Side-chain swaps in a minibinder against FlgB

The target is the flagellar basal body rod protein FlgB from Verrucomicrobiota: MIDGLFASANYQGVKKMLDATVLRQEAIASNLANIETPNYKRVDVAPAFATELSRAIAGGVVSNVQQLKPTVSVDQSAVAQNRDGNTVQLEKELTHLQKNMVAHHLQTQMITGTLSKLRSAIQTR

The starting design is a helical minibinder of 63 residues: MSPRMLVVVEAIEKSPRFKEAVKNPSKRSFRRLERLVRRLGKRFDEEVFPRVIRERLRRALRQ

Backbone model:
């Protein structure tokens, strides 16, 4: 039972989502640091990661989930609002940050819930 | 301090304006940093956010 909880594609999937959330926070911080840099293109976690992760979780093969790693790349969908060629938009970036923090909190709660189930299983012996 | 504020504080510490204020402290470099702080701090407490940045700058200047 303990090995099954940690070995599950769902548990490993949440850990990978948390990895992506941490990486996205770093990307958002970099974008904000460069908000006045001419021709800067905002970066984000590569959008394919979410799709690949969902597919791997649904397939149920834990090693496929464990092999996935999120990466940061230029956000090709972002457009420059001003003449400076910078694709960072402050209000959008702060919204990305807020959404990412909600996701981080949810993912942390899911991990904590799994650990509480583990603790309960040990204590009932 | 909120976790969102901390991310923005750390972003400012990595910004060219903060680095220039540390490297070449002057009325001009501090004014330029202050403008960035005001711009990025729009959603945060107007007294707390600049105070945190000033403390981070003071700490960096002691090194």
């Amino acid at each position: 039972m303990i090995d099954g909880l940690f070995a599950s594609a769902n548990y490993q999937g949440v850990k990978k989502m948390l990895d992506a959330t941490v990486l996205r926070q770093e990307a958002i911080a970099s974008n904000l640091a460069n908000i006045e840099t001419p021709n800067y293109k905002r970066v984000d976690v590569a959008p394919a990661f979410a799709t690949e992760l969902s597919r791997a979780i649904a397939g149920g093969v834990v090693s496929n989930v464990q092999q996935l790693k999120p990466t940061v790349s230029v956000d090709q969908s972002a457009v420059a609002q001003n003449r400076d060629g910078n694709t960072v938009q402050l209000e959008k970036e702060l919204t990305h940050l807020q959404k990412n923090m909600v996701a981080h909190h949810l993912q942390t709660q899911m991990i904590t819930g799994t650990l509480s189930k583990l603790r309960s299983a040990i204590q009932t012996r | 301090m909120s976790p969102r504020m901390l991310v923005v504080v750390e972003a400012i510490e990595k910004s060219p304006r903060f680095k220039e204020a540390v490297k070449n402290p002057s009325k001009r470099s501090f004014r330029r940093l202050e403008r960035l702080v005001r711009r990025l701090g729009k959603r945060f407490d107007e007294e707390v956010f600049p105070r945190v940045i000033r403390e981070r700058l003071r700490r960096a200047l002691r090194q």

The site spans two largely helical stretches of FlgB. One presents Gln25, Ala29, Leu32 and Ala33, then a loop bearing Ile35 and Glu36. The other presents Leu90, Glu91, Leu94, Leu97, Gln98 and Met101. Below, target residues are marked as FlgB's, and all others belong to the binder.

Structures and outcomes alike are a prediction model's plausible guesses, not measurements. Each mutant is built on, and compared with, the best design so far, called the incumbent.

(1) Val7His and Ala11Val alter helix 1, where Val7 rests on FlgB Gln25 and Leu97, and Ala11 on FlgB Ala29 and Leu32. Arg43Ile removes a salt bridge to FlgB Glu91. Predicted binding deteriorates sharply. The model cannot place the mutant reliably; crowding along helix 1 and the lost charge pair are both plausible causes.

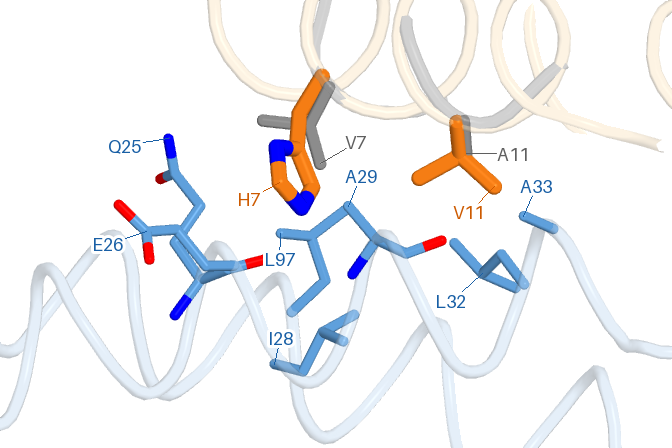
Val7His and Ala11Val overlaid on the incumbent's pose near FlgB Gln25, Ala29, Leu32 and Leu97, with old side chains gray, new ones orange and target residues blue. The close-ups each come from a single predicted structure, whose polar contacts are dashed; some don't hold up in repeat predictions, and the text doesn't count them.

(2) Val8Met and Leu36Tyr enlarge residues that graze FlgB, the first at its Leu32, Leu94 and Leu97, the second at its Ile35 and Glu36. Ser15Ala changes a contact with FlgB Ala33, and Arg17Gln removes a salt bridge to FlgB Glu36. The model expects binding to fall steeply. No dependable complex emerges, perhaps because the added bulk does not fit.

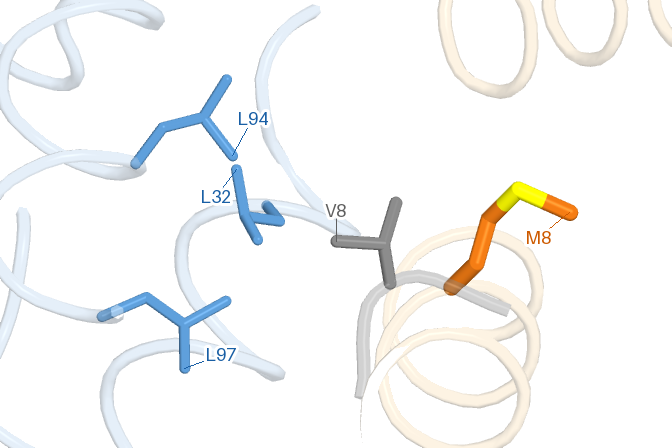
Val8Met overlaid on the incumbent's pose near FlgB Leu32, Leu94 and Leu97.

(3) Ala11Leu adds bulk against FlgB Ala29 and Leu32, Leu40Ala trims a contact with FlgB Ile35 and Leu90, and Arg43Glu reverses the charge facing FlgB Glu91. This mutant is dropped, being predicted to bind far worse. Its placement is uncertain, and a clash, a cavity or charge repulsion could each contribute.

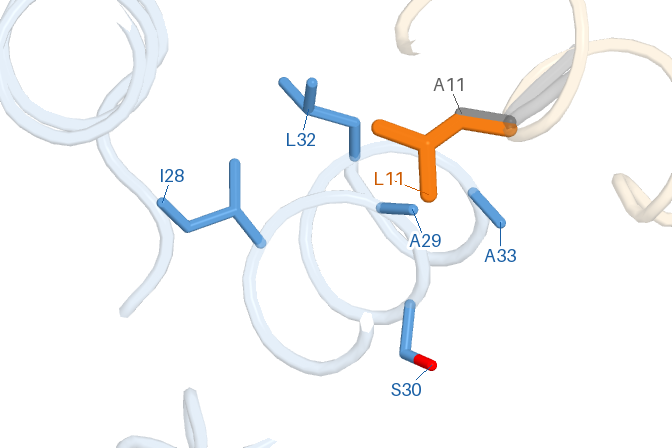
Ala11Leu overlaid on the incumbent's pose near FlgB Ala29, Leu32 and Ala33.

(4) Arg17Met and Arg43Lys replace the partners of FlgB Glu36 and Glu91, respectively. Predicted binding holds roughly steady, and the incumbent stays. Met17 lies against FlgB Glu36, while Lys43 keeps the salt bridge and packs against FlgB Glu91 and Leu94. The charge at position 17 therefore seems dispensable.

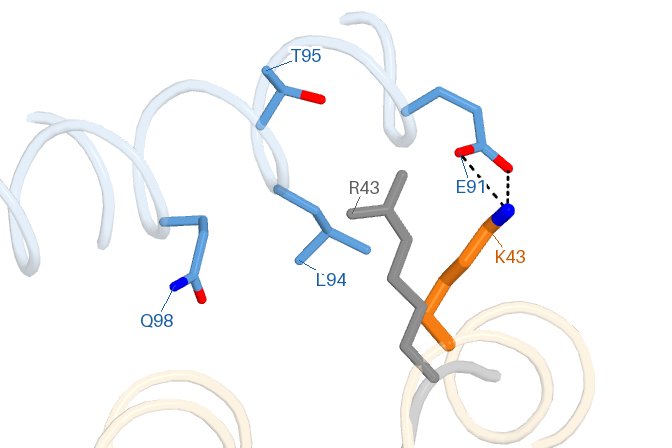
Arg43Lys beside FlgB Glu91 and Leu94.

(5) Arg4Ser shortens a residue that touches FlgB Leu97 and hydrogen-bonds to FlgB Gln98. Arg17Pro removes the bridge to FlgB Glu36, and Lys23Glu changes a residue without lasting target contact. The model expects binding to fall. No trustworthy arrangement results, and the three effects cannot be separated.

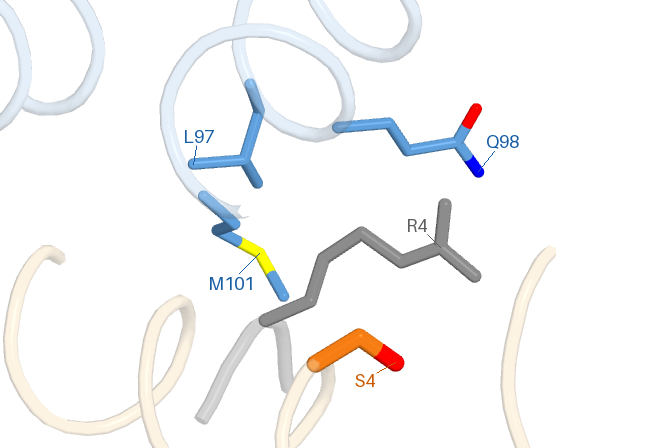
Arg4Ser beside FlgB Leu97, Gln98 and Met101.

(6) Arg4Val replaces the same neighbor of FlgB Leu97 and Gln98, while Leu61Arg lies off the interface in helix 4. The mutant is predicted to bind better and becomes the incumbent. Val4 settles against FlgB Met101, and Arg61 finds no regular partner. A compact nonpolar group plausibly suits the methionine, although neither swap is tested alone.

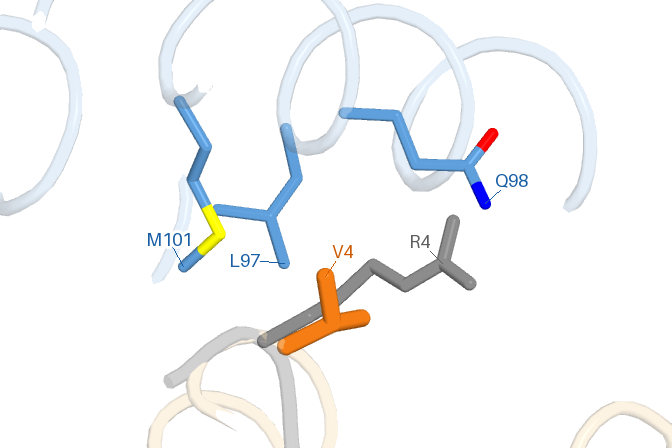
Arg4Val beside FlgB Leu97, Gln98 and Met101.

(7) Ser15Tyr and Leu40Tyr put rings at contacts with FlgB Ala33 and Ile35, respectively. Arg39Ile replaces a partner of FlgB Ile35 and Glu36, and Arg43Phe one of FlgB Glu91 and Leu94. Computed binding deteriorates greatly, with no clear docking position. Adding three aromatic rings while removing two salt bridges probably spoils both shape and charge matching.

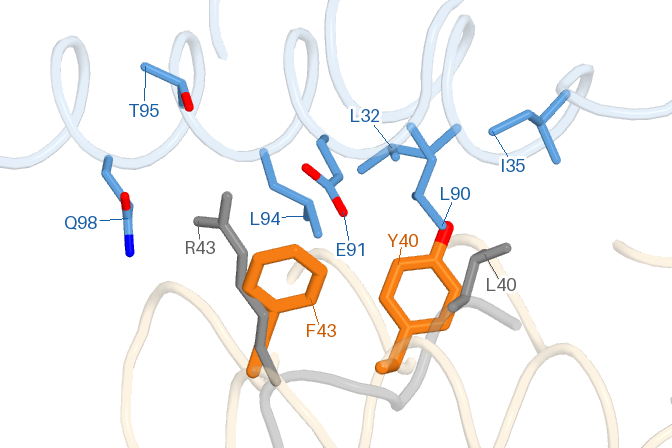
Arg43Phe and Leu40Tyr near FlgB Ile35, Leu90, Glu91 and Leu94.

(8) Arg17Pro removes the bridge to FlgB Glu36, and Arg43Lys alters the residue meeting FlgB Glu91 and Leu94. For this pair, the model expects binding to fall, and it leaves the complex unresolved. Lysine is tolerated in mutant 4, so proline's backbone constraint in helix 2 is the likelier difficulty, at least in this sequence.

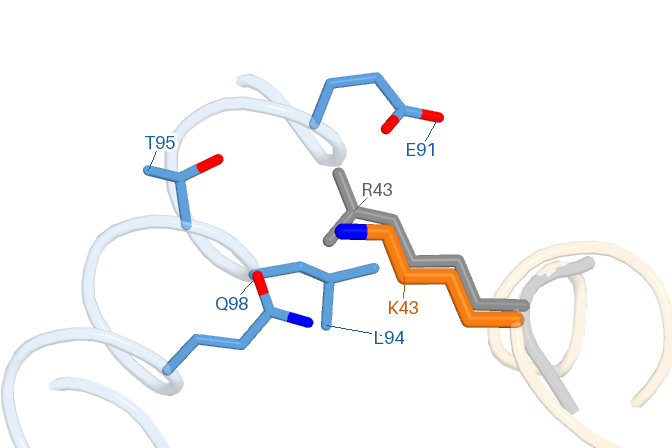
Arg43Lys near FlgB Glu91, Leu94 and Gln98.

(9) Val7Glu puts an acid against FlgB Gln25, Leu97 and Met101. Lys14Asn changes a faint contact with FlgB Ala33, while Leu6Glu and Arg32Val lie outside the interface. The mutant is discarded, with much weaker predicted binding and no reliable placement. The cost of burying a carboxylate among mostly nonpolar groups is a likely contributor.

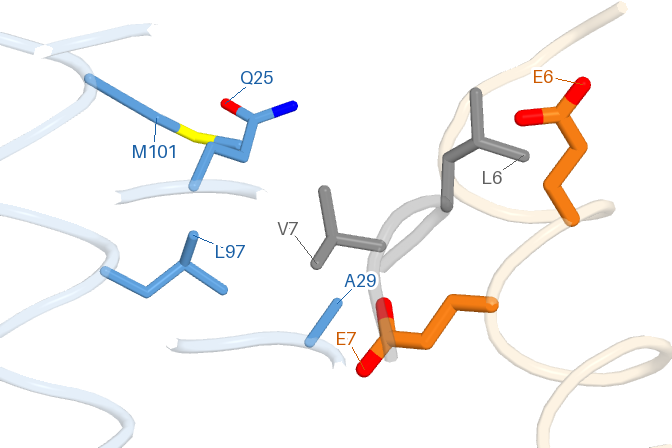
Val7Glu and Leu6Glu overlaid on the incumbent's pose near FlgB Gln25, Leu97 and Met101.

(10) Ser15Gln lengthens the residue on FlgB Ala33, while Arg17Val and Arg43Thr remove the bridges to FlgB Glu36 and Glu91. Modelled binding deteriorates, and the new contacts are uncertain. Threonine lacks both the charge to pair with FlgB Glu91 and the long stem that lay on FlgB Leu94, which may explain part of the loss.

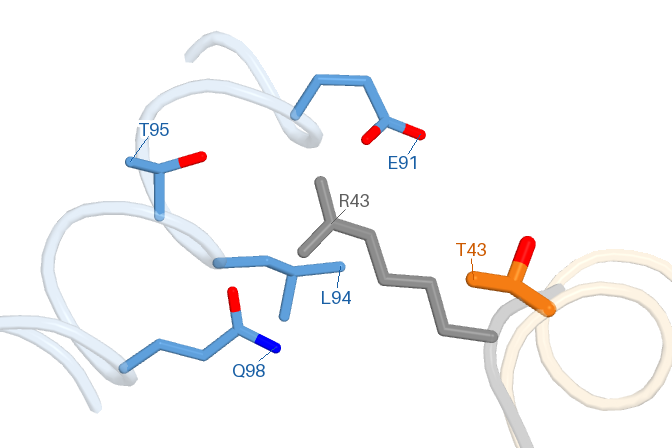
Arg43Thr overlaid on the incumbent's pose near FlgB Glu91 and Leu94.

(11) Arg17Pro and Arg43Lys again replace the partners of FlgB Glu36 and Glu91, now with Lys42Ser at a noncontacting position ending helix 3. The model expects binding to rise, and all three swaps carry forward. Pro17 leaves the interface, Ser42 brushes FlgB Leu90, and Lys43 rests on FlgB Leu94. Arg39 gains packing against FlgB Glu36 as Ala11 loses FlgB Leu32. Only Lys42Ser distinguishes this mutant from mutant 8, so it makes the difference here, though its faint contact hardly explains why.

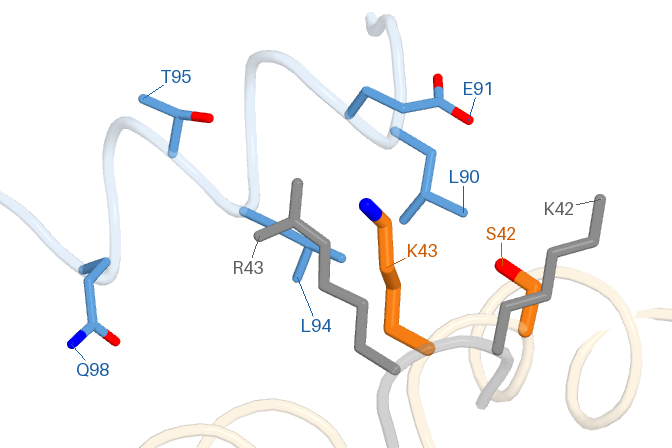
Arg43Lys and Lys42Ser near FlgB Leu90, Glu91 and Leu94.

(12) Val7Met lengthens the residue on FlgB Gln25, Leu97 and Met101. Leu36Arg adds charge against FlgB Glu36, and Leu40Gly deletes the side chain covering FlgB Leu32 and Ile35. The mutant is dropped, as it is computed to bind far worse. No convincing complex forms; glycine may both empty a hydrophobic contact and loosen helix 3.

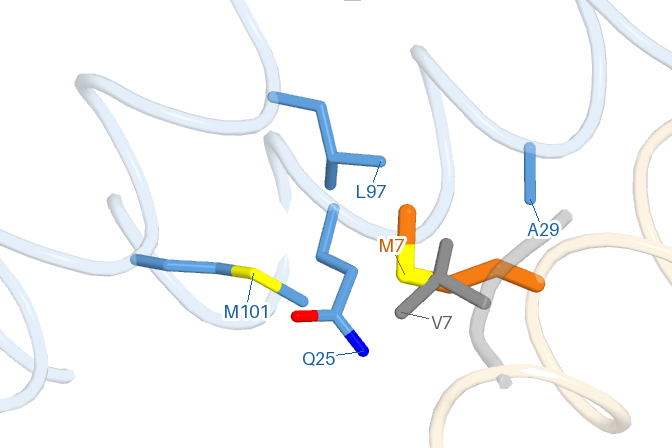
Val7Met overlaid on the incumbent's pose near FlgB Gln25, Leu97 and Met101.

(13) Lys14Ala, Val37Thr and Glu46Gln all change residues lacking persistent target contact. Predicted binding improves, making this the incumbent. Ala14 just reaches FlgB Ala33, and the other two remain off the interface. Ala11 regains FlgB Leu32, while Arg39 loses its packing against FlgB Glu36. Helix 1 may sit better, but no single swap can be credited.

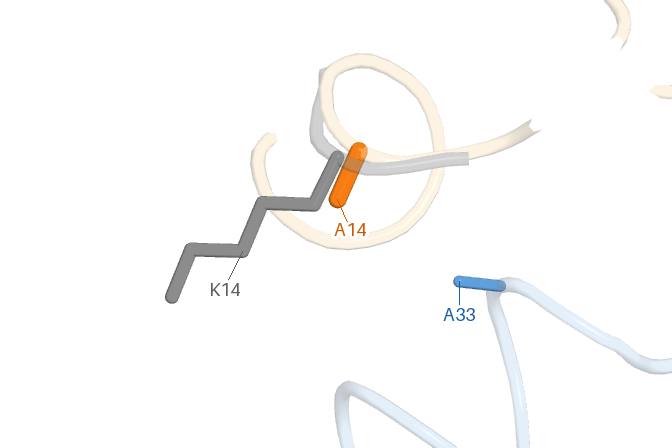
Lys14Ala beside FlgB Ala33.

(14) Val7Glu again faces FlgB Gln25, Leu97 and Met101, accompanied by Val9Ile off the interface. Arg39Ala truncates the partner of FlgB Ile35 and Glu36, and Lys43Asn removes the incumbent's bridge to FlgB Glu91. The model expects binding to fall heavily and finds no firm placement. A buried acid and two lost charge pairs offer a reasonable explanation.

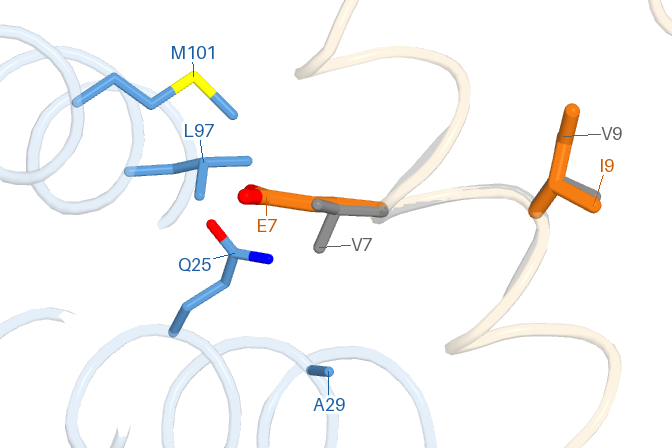
Val7Glu and Val9Ile overlaid on the incumbent's pose near FlgB Gln25, Leu97 and Met101.

(15) Ala11Met enlarges the residue on FlgB Ala29 and Leu32. Leu36Ser and Arg39Asn shorten two neighbors of FlgB Glu36, the latter also touching FlgB Ile35. The mutant is set aside, with far poorer predicted binding and an undetermined pose. Every enlargement of Ala11 accompanies a large loss, suggesting limited room, though other swaps always come with it.

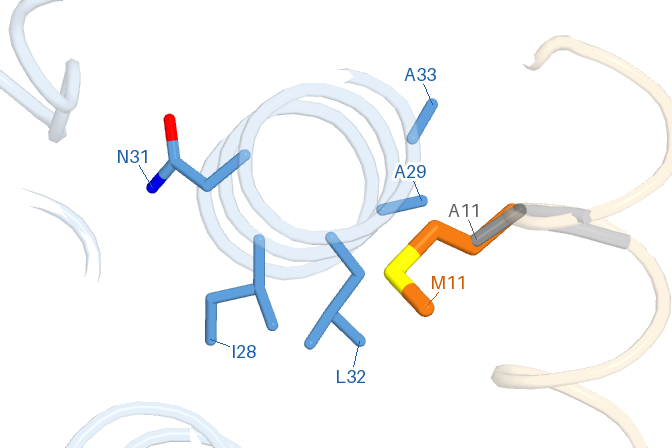
Ala11Met overlaid on the incumbent's pose near FlgB Ala29, Leu32 and Ala33.

(16) Val4Glu and Val7Ala change the valines covering FlgB Leu97 and Met101, and Ala14Asn alters the light contact with FlgB Ala33. Computed binding deteriorates severely, leaving no credible arrangement. Charging one valine's position and shrinking the other probably strips this patch of its nonpolar cover.

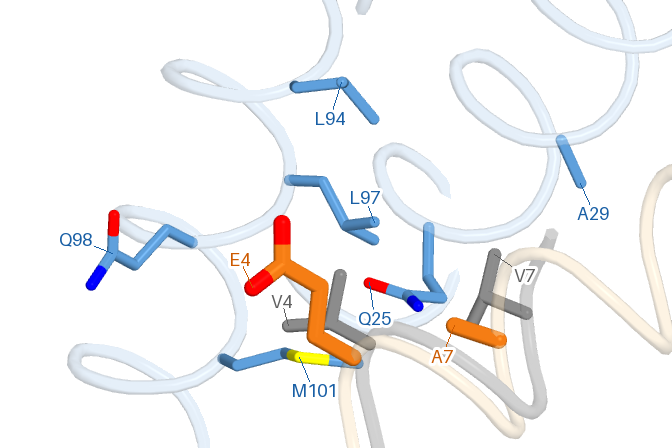
Val7Ala and Val4Glu near FlgB Gln25, Leu97 and Met101.

(17) Ile12Ala in helix 1 joins Pro50Ala, Val52Ile and Arg62Ala in helix 4; none of the old residues consistently touches FlgB. The model expects binding to rise, and the mutant becomes the incumbent. The new residues also stay off the target. Elsewhere, Arg35 forms a salt bridge with FlgB Glu36, Arg39 hydrogen-bonds to the backbone of FlgB Ile35, and Lys43 packs against FlgB Glu91, while Val7 loses FlgB Gln25. The benefit appears indirect, perhaps through a repacked core or a more regular helix 4.

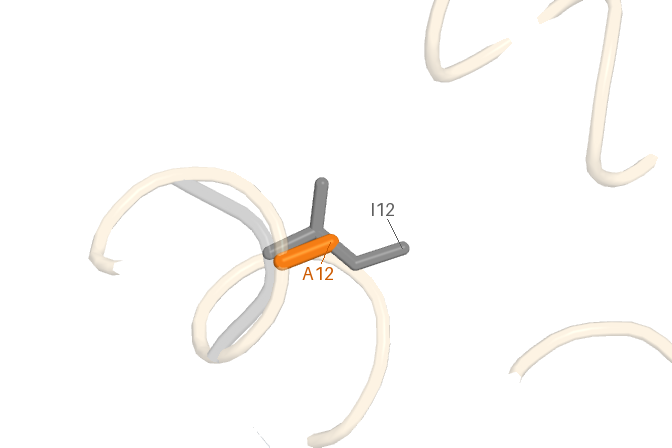
Ile12Ala, with no target residue near enough to draw.

(18) Val4Ile enlarges the residue on FlgB Met101, while Ala12Ile and Glu34Arg lie off the interface. The mutant is dropped, being predicted to bind worse. Ile4 reaches FlgB Leu97, Gln98 and Met101, and Val7 regains FlgB Gln25, but Arg39 loses its backbone hydrogen bond and Lys43 its packing against FlgB Glu91. Added bulk in helix 1 may shift the binder at the expense of these contacts.

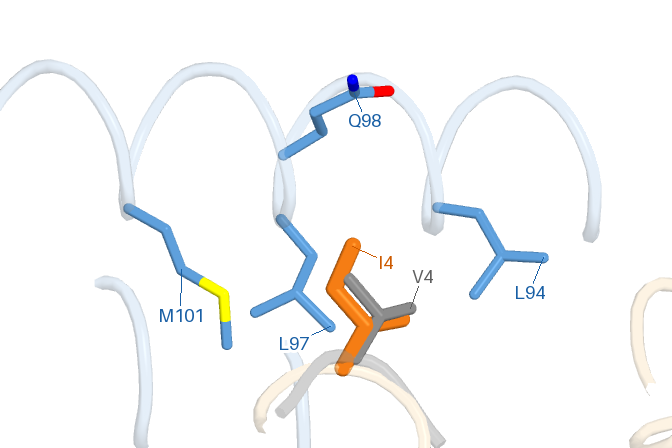
Val4Ile beside FlgB Leu97, Gln98 and Met101.

The best design is mutant 17, which accumulates the swaps of mutants 6, 11, 13 and 17 and is predicted to bind far better than the start: MSPVMLVVVEAAEASPPFKEAVKNPSKRSFRRLERLTRRLGSKFDQEVFARIIRERLRRARAQ

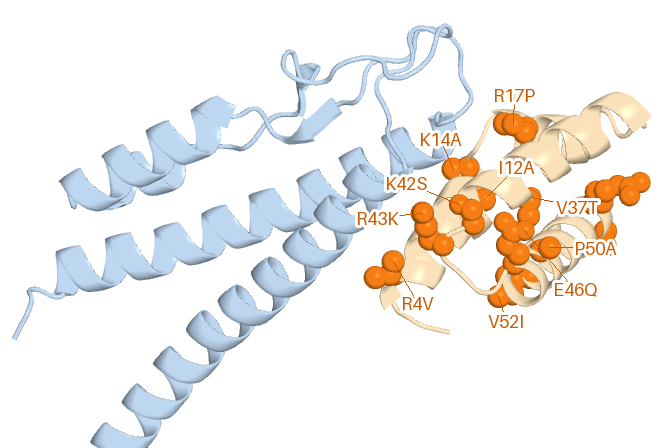
The final complex, with FlgB pale blue, the binder pale orange and side chains that differ from the start as orange spheres.

In this confidently modelled interface, the predictions favor compact side chains along and just after helix 1: Pro3 and Val4 on FlgB Met101, Val7 on FlgB Leu97, Ala11 against FlgB Ala29, Leu32 and Ala33, and Ser15 beside FlgB Ala33. On helix 3 they favor aliphatic Leu40 over FlgB Leu32 and Ile35, with Arg35, Leu36 and Arg39 around FlgB Glu36. Position 43 appears to need a long, positive side chain for FlgB Glu91 and Leu94, whereas the salt bridge from position 17 can be spared. Positions outside the interface also merit attention, since they may adjust how these contacts fit.

Because the swaps come in groups, the cautions are inferences. The predictions argue against acids at positions 4, 7 and 43, bulk at 11, tiny or aromatic residues at 40, and loss of the positive charge at 39 or 43.